The site on the UPF0102 protein DEU29_10843 from Idiomarinaceae posed a mixed chemical problem: an exposed strand edge, with backbone groups to satisfy, lay beside a helical surface where hydrophobic and charged side chains mingled. The binder was an 86-residue miniprotein. All structures here were predicted, and every effect was computed from them rather than measured.

Target sequence: MSKKAKGNRGEERAAAFLVENGLRIAARNFRIDGGEIDIVATSPAMFIFVEVKFRSEGSYIDALERISPAQTARIRFTAQHYLLQHGLNQHQLRLRFDVITITGPNADLYWLKDAF

Starting binder: MVKVIEVPDLEELMEIAREAEDIDWREVARELGLSERIADKLLEAKRIVRGSDGDVSRVPPSKRRIVERKLKLRYLALIFYYEKRQ

Folding the sequences together gives this model.
């Protein structure tokens, strides 16, 4: 299985897990010039912006550390763009930024709520 | 395996970090097999907590997001460290 196919499978698994946990998927692979968000999920009055990280080796600590401050800033700006594009006022909503890591030979899934 | 971890906010993180001030973070990094780069970040977060005396109000607003990120990494390292020892 190619690296791209494993990545697509991992994002599908992450999205399915979020749905199993009561969230609705509002968007996947939302892109603007200069930023991308892997999954936008919602619950009543809450928007959750999810970065999905895949590592064949290492732990979720290694995966999380590789998300640079510049990357988190871009994700936050992309999230603001998403909300504006959909006519939503971020000051009337709860926003959360999560990471889902899928790591190791067993593809262990960690959902790190409010990770950045 | 599937695990869900809720990461505390900055105020809680500062309190946790103050209570964990005696943690040997080089040993934590060694036990977890973390790179020297990550180990250095864990130690930097210790110095930040000591310098602010665990008080969020002493952290300049412009630096709170950076500090929060470092403390979140430290918190997650602690969780993993204690899980590994069980």
């Amino acid at each position: 299985m190619s690296k791209k196919a494993k990545g697509n499978r991992g994002e599908e698994r992450a999205a399915a897990f979020l749905v199993e946990n009561g969230l609705r998927i509002a968007a996947r692979n939302f892109r603007i010039d200069g930023g991308e968000i892997d999954i936008v999920a919602t619950s009543p009055a809450m928007f959750i912006f999810v970065e999905v990280k895949f590592r064949s080796e290492g732990s979720y600590i290694d995966a999380l550390e590789r998300i640079s401050p510049a990357q988190t800033a871009r994700i936050r700006f992309t999230a603001q763009h998403y909300l504006l594009q959909h006519g939503l006022n971020q000051h009337q909503l709860r926003l959360r930024f999560d990471v889902i890591t899928i790591t190791g030979p067993n593809a262990d899934l960690y959902w790190l709520k409010d990770a950045f | 395996m599937v695990k869900v971890i809720e990461v505390p906010d900055l105020e809680e993180l500062m309190e946790i970090a103050r209570e964990a001030e005696d943690i040997d973070w080089r040993e934590v990094a060694r036990e977890l097999g973390l790179s020297e780069r990550i180990a250095d970040k864990l130690l930097e977060a210790k110095r930040i907590v000591r310098g602010s005396d665990g008080d969020v109000s002493r952290v300049p607003p412009s630096k709170r997001r950076i500090v929060e990120r470092k403390l979140k990494l430290r918190y997650l390292a602690l969780i993993f460290y204690y899980e590994k020892r069980q």

The binder's first strand paired with target residues Leu109 to Lys113, while its third and fourth helices covered the region around target Tyr60 and Glu65. Each variant was made from the parent, meaning the best design up to that point.

V7H changed the loop just after the binder's strand, where Val7 made a backbone hydrogen bond with target Lys113 and touched Asp114. The variant was predicted to engage the target far less strongly than the parent did. No reliable complex emerged, so I could only suspect that a polar imidazole suited this spot poorly.

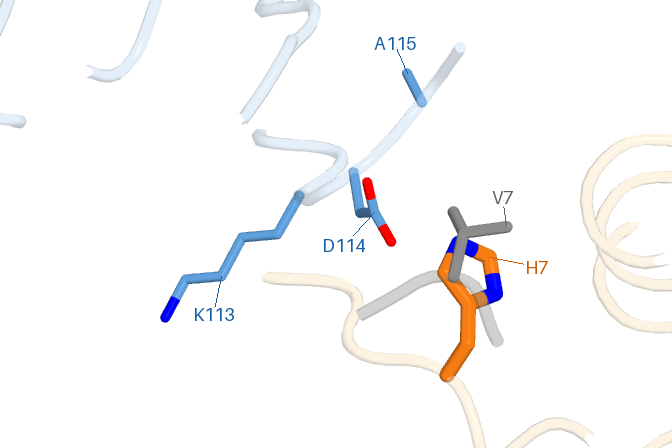
V7H beside target Lys113, Asp114 and Ala115, with the old side chain gray, the new one orange and target residues blue. In every panel, a dashed line is a polar contact in that particular model; a bond that most other predictions lack is treated as absent in the text.

M1V+L76F altered the binder's N-terminus, which lay against target Asp108 to Tyr110, and fourth-helix Leu76, which touched target Tyr60 and Leu112. The modelled interaction was preserved. Val1 kept the backbone bonds but lost Tyr110, while Phe76 reached further, to target Leu64 and Ala115. Gains and losses may have cancelled, and the parent stayed.

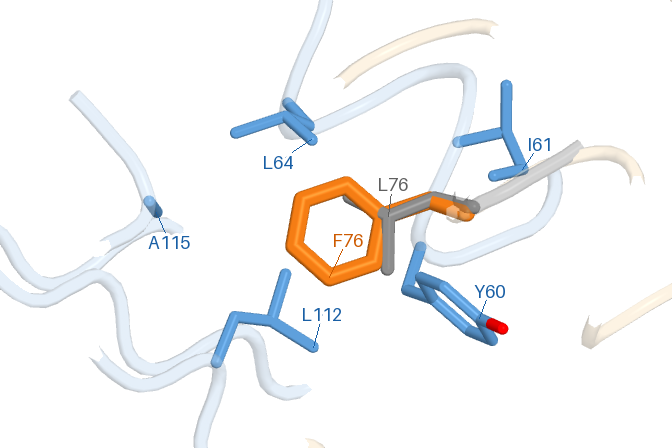
L76F among target Tyr60, Leu64, Leu112 and Ala115.

R65E+L76K replaced that same leucine along with fourth-helix Arg65, which rested against the like-charged target Arg76. The binder was now expected to bind far less readily, and it could not be placed with confidence. Since Glu65 in the binder should have eased repulsion, I suspected the lysine's charge in a hydrophobic patch, though neither mutation was isolated.

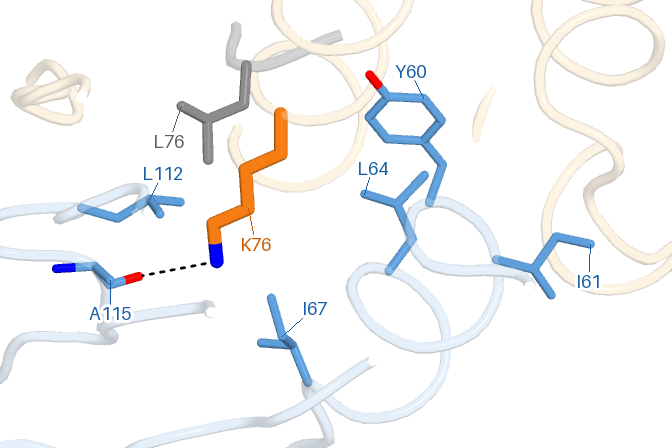
L76K with target Tyr60, Ile61, Leu64 and Leu112.

K3V+V4Y fell in the binder's strand, where Lys3 paired with target Leu109 and Trp111 and lay over Tyr110, and Val4 nestled against target Phe17, Trp111 and Lys113. Against the parent, predicted binding was far inferior. There was no trustworthy pose to inspect, but tyrosine may have been too bulky for the valine's niche.

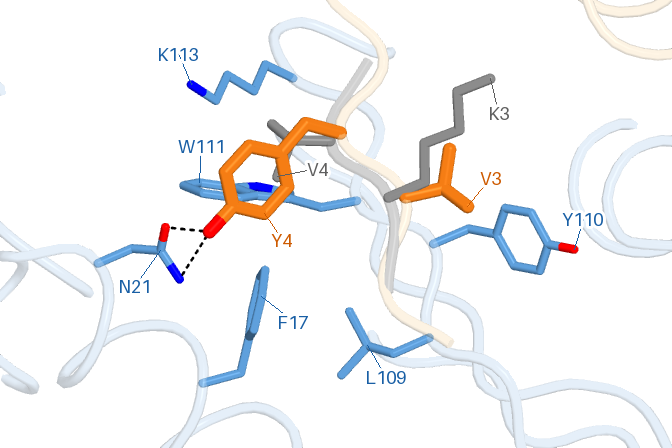
K3V+V4Y near target Phe17, Tyr110, Trp111 and Lys113.

K3R alone exchanged the lysine over target Tyr110 for another long cation. It was predicted to be neutral for binding and was not kept. Arg3 made the same contacts, probably because the pairing ran through the backbone and either side chain could lie along the ring.

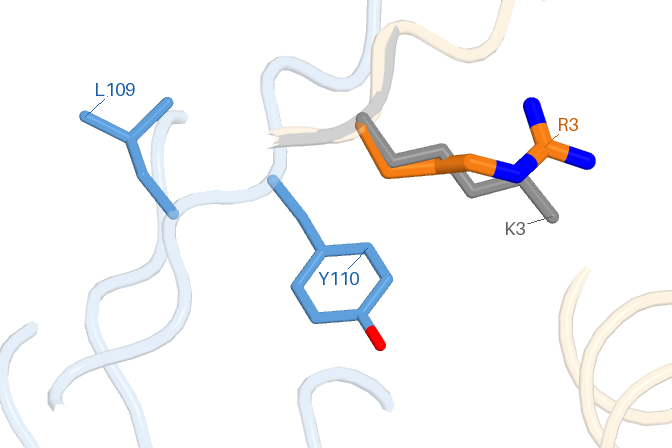
K3R beside target Leu109 and Tyr110.

K72E reversed the charge of a fourth-helix lysine that hydrogen-bonded to the backbone of target Asp114. In the model, this variant engaged the target less strongly than the parent. Glu72 found no lasting partner, and binder Val4 and Arg65 lost touch with target Phe17 and Arg76, respectively. A carboxylate cannot donate to a backbone carbonyl, which likely explained the loss.

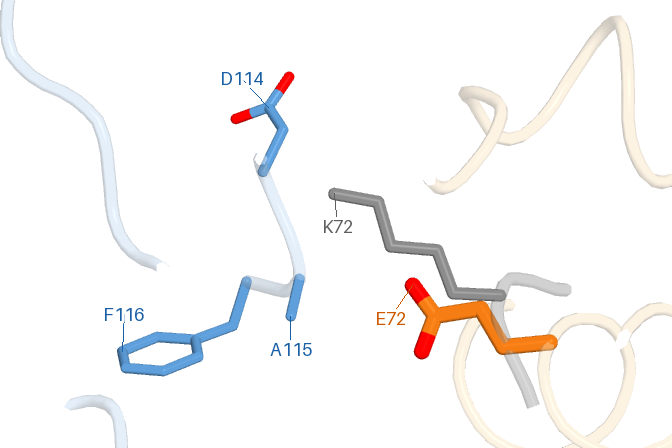
K72E near target Asp114, Ala115 and Phe116.

K3R+V4R+L73R put arginines at the strand positions facing target Tyr110 and Phe17, and at fourth-helix Leu73, which touched target Glu65. The computed interaction was greatly weakened, leaving no credible complex. As K3R had been harmless alone, the likelier cause was charge at one or both formerly hydrophobic positions.

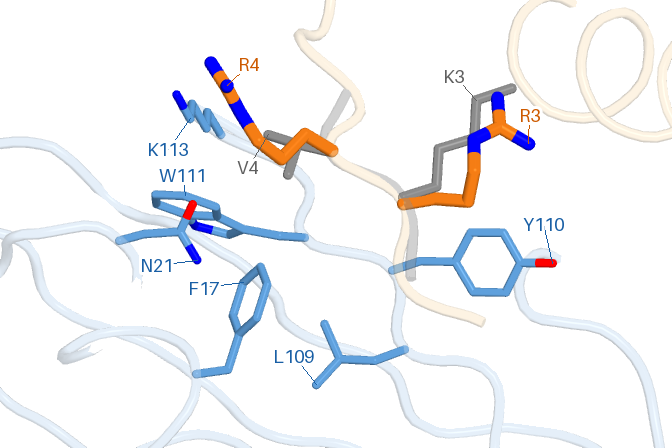
K3R+V4R with target Phe17, Tyr110, Trp111 and Lys113.

K72P substituted proline for the binder lysine that reached the backbone of target Asp114. The binder was predicted to bind less readily. Pro72 made no persistent contact, and the binder shifted, bringing its Tyr75 onto target Leu64. Proline may have strained the helix, but the missing hydrogen-bond donor was the explanation that also fitted glutamate.

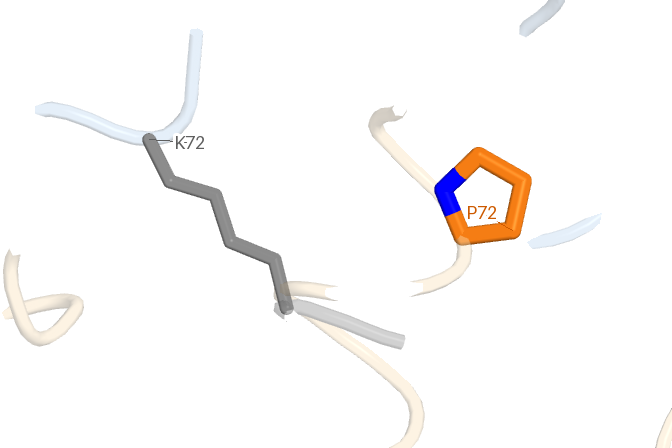
K72P, with the old binder superimposed on the new pose.

F80Y added a hydroxyl to the fourth-helix ring that lay against target Ser59, Tyr60 and Ile61. Predicted binding was superior, and this variant became the parent. Tyr80 kept that packing and gained a backbone hydrogen bond with Tyr60, while binder Glu83 bonded to target Tyr110. The benefit plausibly came from adding polar contacts without sacrificing the packing.

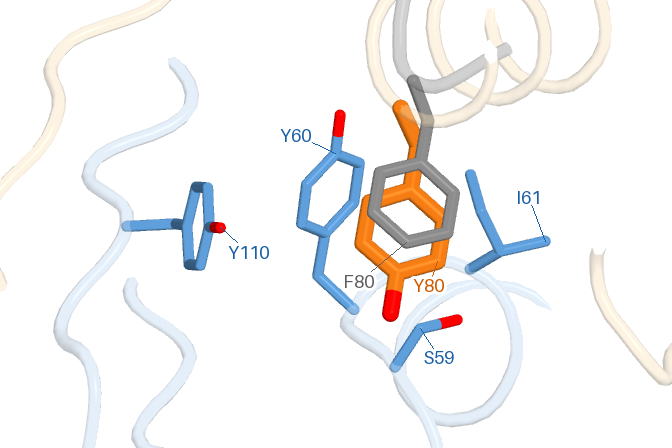
F80Y against target Ser59, Tyr60, Ile61 and Tyr110.

V7F+Y80E replaced that new tyrosine and the loop valine beside target Lys113 and Asp114. The pair was predicted to benefit binding, and both were carried forward. Phe7 gave up the backbone bond and settled on target Ala115, and Glu80 touched and hydrogen-bonded to target Tyr60. Binder Ser35 also gained a bond to target Asp62, and binder Arg69 to the backbone of target Leu64. The gain may have reflected this wider adjustment, and I could credit neither mutation alone.

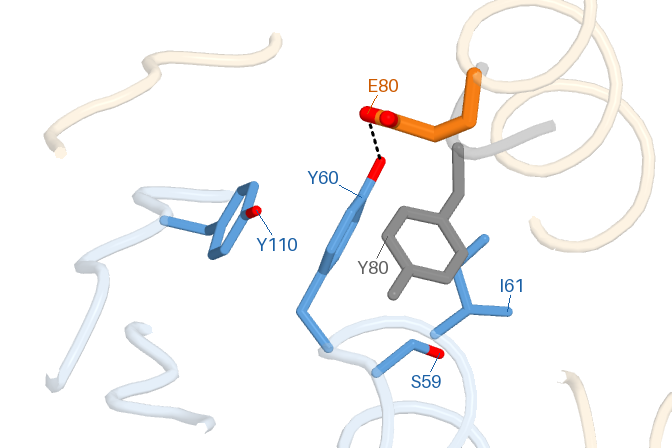
Y80E beside target Ser59, Tyr60, Ile61 and Tyr110.

R47Q removed a charge from the binder's third helix, at a position without regular target contact. The variant was expected to engage the target about as strongly as the parent, which was retained. Gln47 likewise stayed clear of the target, presumably the reason it mattered little.

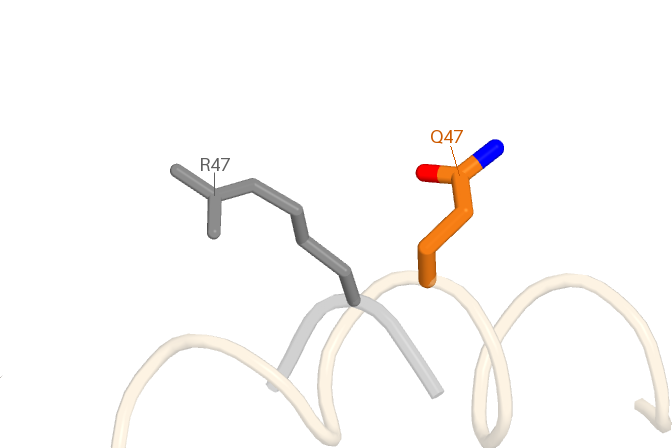
R47Q, with no target residue close enough to draw.

D22S+R58Y+L73Y combined two binder loop positions outside the interface with Leu73, which by now touched target Leu64 and Glu65. The predicted interaction was preserved, and the parent stood. Tyr73 covered the same residues and the loop positions remained uninvolved, suggesting room for a ring but no clear reward.

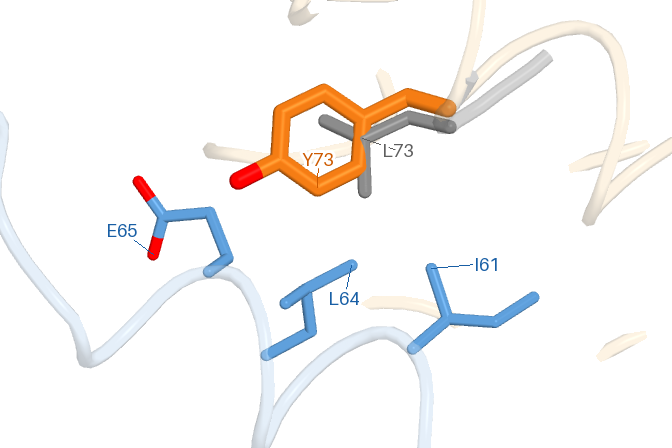
L73Y against target Ile61, Leu64 and Glu65.

E6D shortened the binder loop glutamate that formed a salt bridge with target Lys113. The binder was modelled to bind as before, and the mutation was not adopted. Asp6 still touched the lysine but lost the bridge, so that ion pair apparently contributed little.

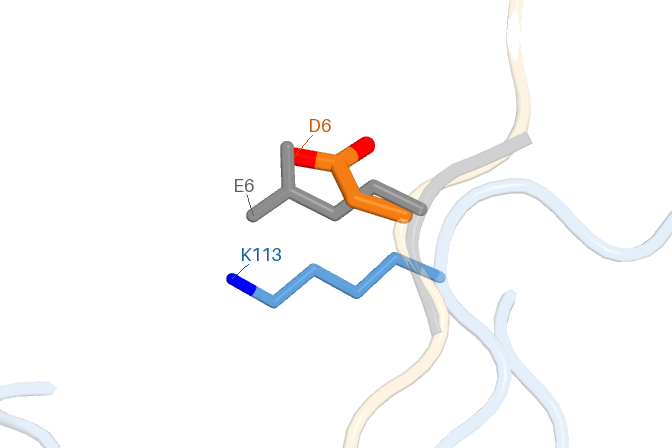
E6D beside target Lys113.

A39V+K70L+L73Y again replaced the leucine over target Leu64 and Glu65, now with two noncontacting positions in the binder's third and fourth helices. Computed binding was superior to the parent's, and all three mutations were carried forward. The contacts did not explain this: Tyr73 had the leucine's partners, and Val39 and Leu70 had none. Because L73Y had brought no gain in other company, better packing within the binder was one possibility.

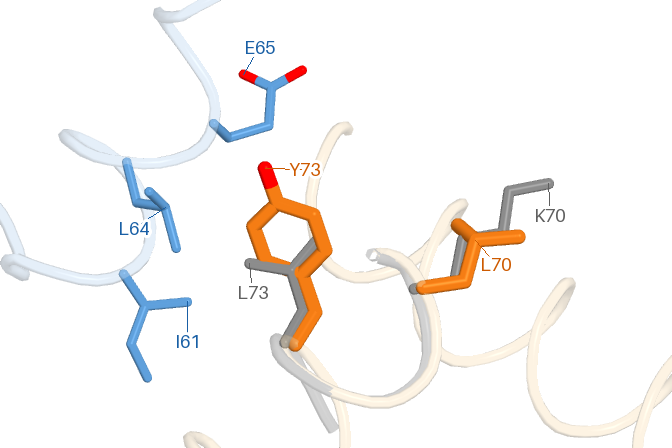
K70L+L73Y with target Ile61, Leu64 and Glu65.

G33V added a side chain to a binder loop that only grazed target Asp62. It was predicted to be neutral for binding and was left behind. Val33 remained just as peripheral, and the loop seemed able to do without glycine's flexibility.

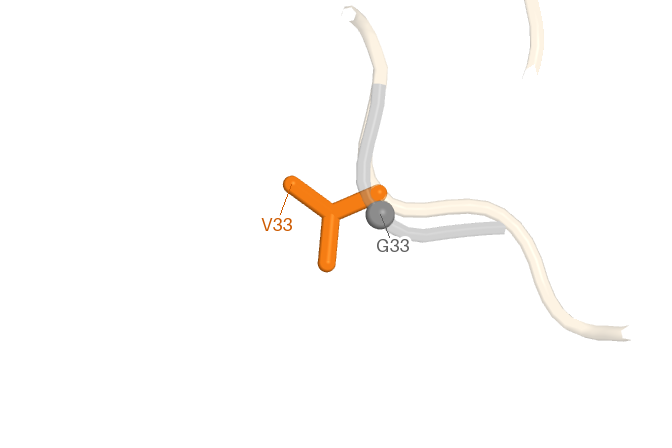
G33V, with no target residue near enough to show.

F7Y+S35A+A77G changed the binder's ring on target Ala115, its loop serine bonded to target Asp62, and a fourth-helix alanine brushing target Ile61. The variant was predicted to engage the target far less strongly than the parent. Tyr7 spread onto target Leu112 and Asp114, Ala35 kept only the backbone bond, and Gly77 stayed marginal. The lost serine hydroxyl, a more polar ring and a helix loosened by glycine could each have contributed.

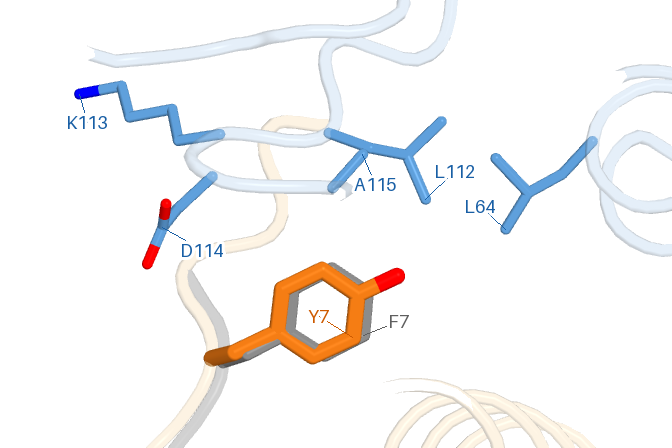
F7Y among target Leu112, Lys113, Asp114 and Ala115.

R37E reversed a third-helix charge that formed a salt bridge with target Glu65 but also sat near target Arg66. The modelled interaction was greatly weakened. Glu37 now faced the acidic Glu65, and binder Ser35 lost its bonds to target Asp62. Repulsion probably unsettled this stretch, outweighing any relief near Arg66.

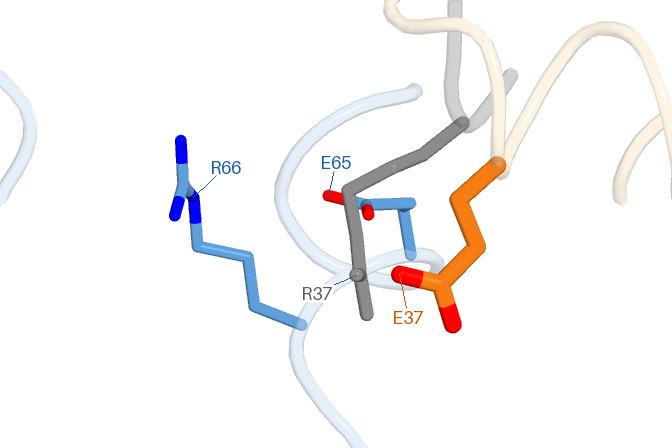
R37E near target Glu65 and Arg66.

M1P replaced the binder's terminal methionine, which touched target Asp108 and Tyr110 and bonded through its backbone to Asp108 and Leu109. Predicted binding was essentially indistinguishable from the parent's, so methionine stayed. Pro1 lost the Asp108 bond and the Tyr110 contact but, like Val1 earlier, still paired with Leu109, which seemed to be enough.

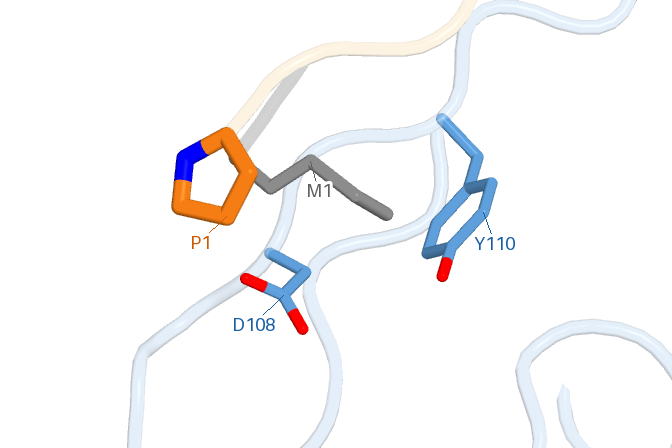
M1P beside target Asp108 and Tyr110.

The best design overall carried V7F+A39V+K70L+L73Y+F80E relative to the start. It was predicted to bind far better than the starting binder, with a confidently modelled interface.

Final binder: MVKVIEFPDLEELMEIAREAEDIDWREVARELGLSERIVDKLLEAKRIVRGSDGDVSRVPPSKRRIVERLLKYRYLALIEYYEKRQ

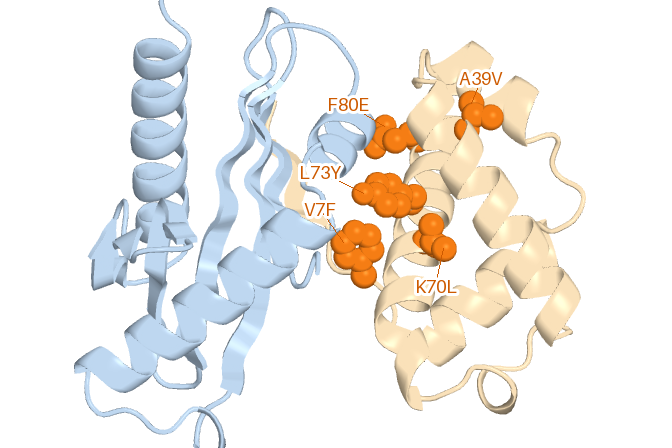
The final complex, with the target pale blue, the binder pale orange and side chains that differ from the start as orange spheres.

Taken together, the predictions favored a binder whose first five residues paired with the target's strand edge, with a compact hydrophobe at position 4 against target Phe17 and Trp111. On the helical side, they favored Arg37 facing target Glu65, a donor such as Lys72 for the backbone of target Asp114, and uncharged packing residues at binder positions 73 and 76. Position 80 did best when it hydrogen-bonded with target Tyr60, as tyrosine or, alongside Phe7, as glutamate. Support for binder Phe7, Ser35, Val39 and Leu70 came only from combined mutations, while positions 1, 6, 33 and 47 tolerated the changes tried. The predictions argued most directly against histidine at binder position 7, an acid at 37 and glutamate or proline at 72, and more tentatively against bulk at 4 or positive charge at 73 and 76.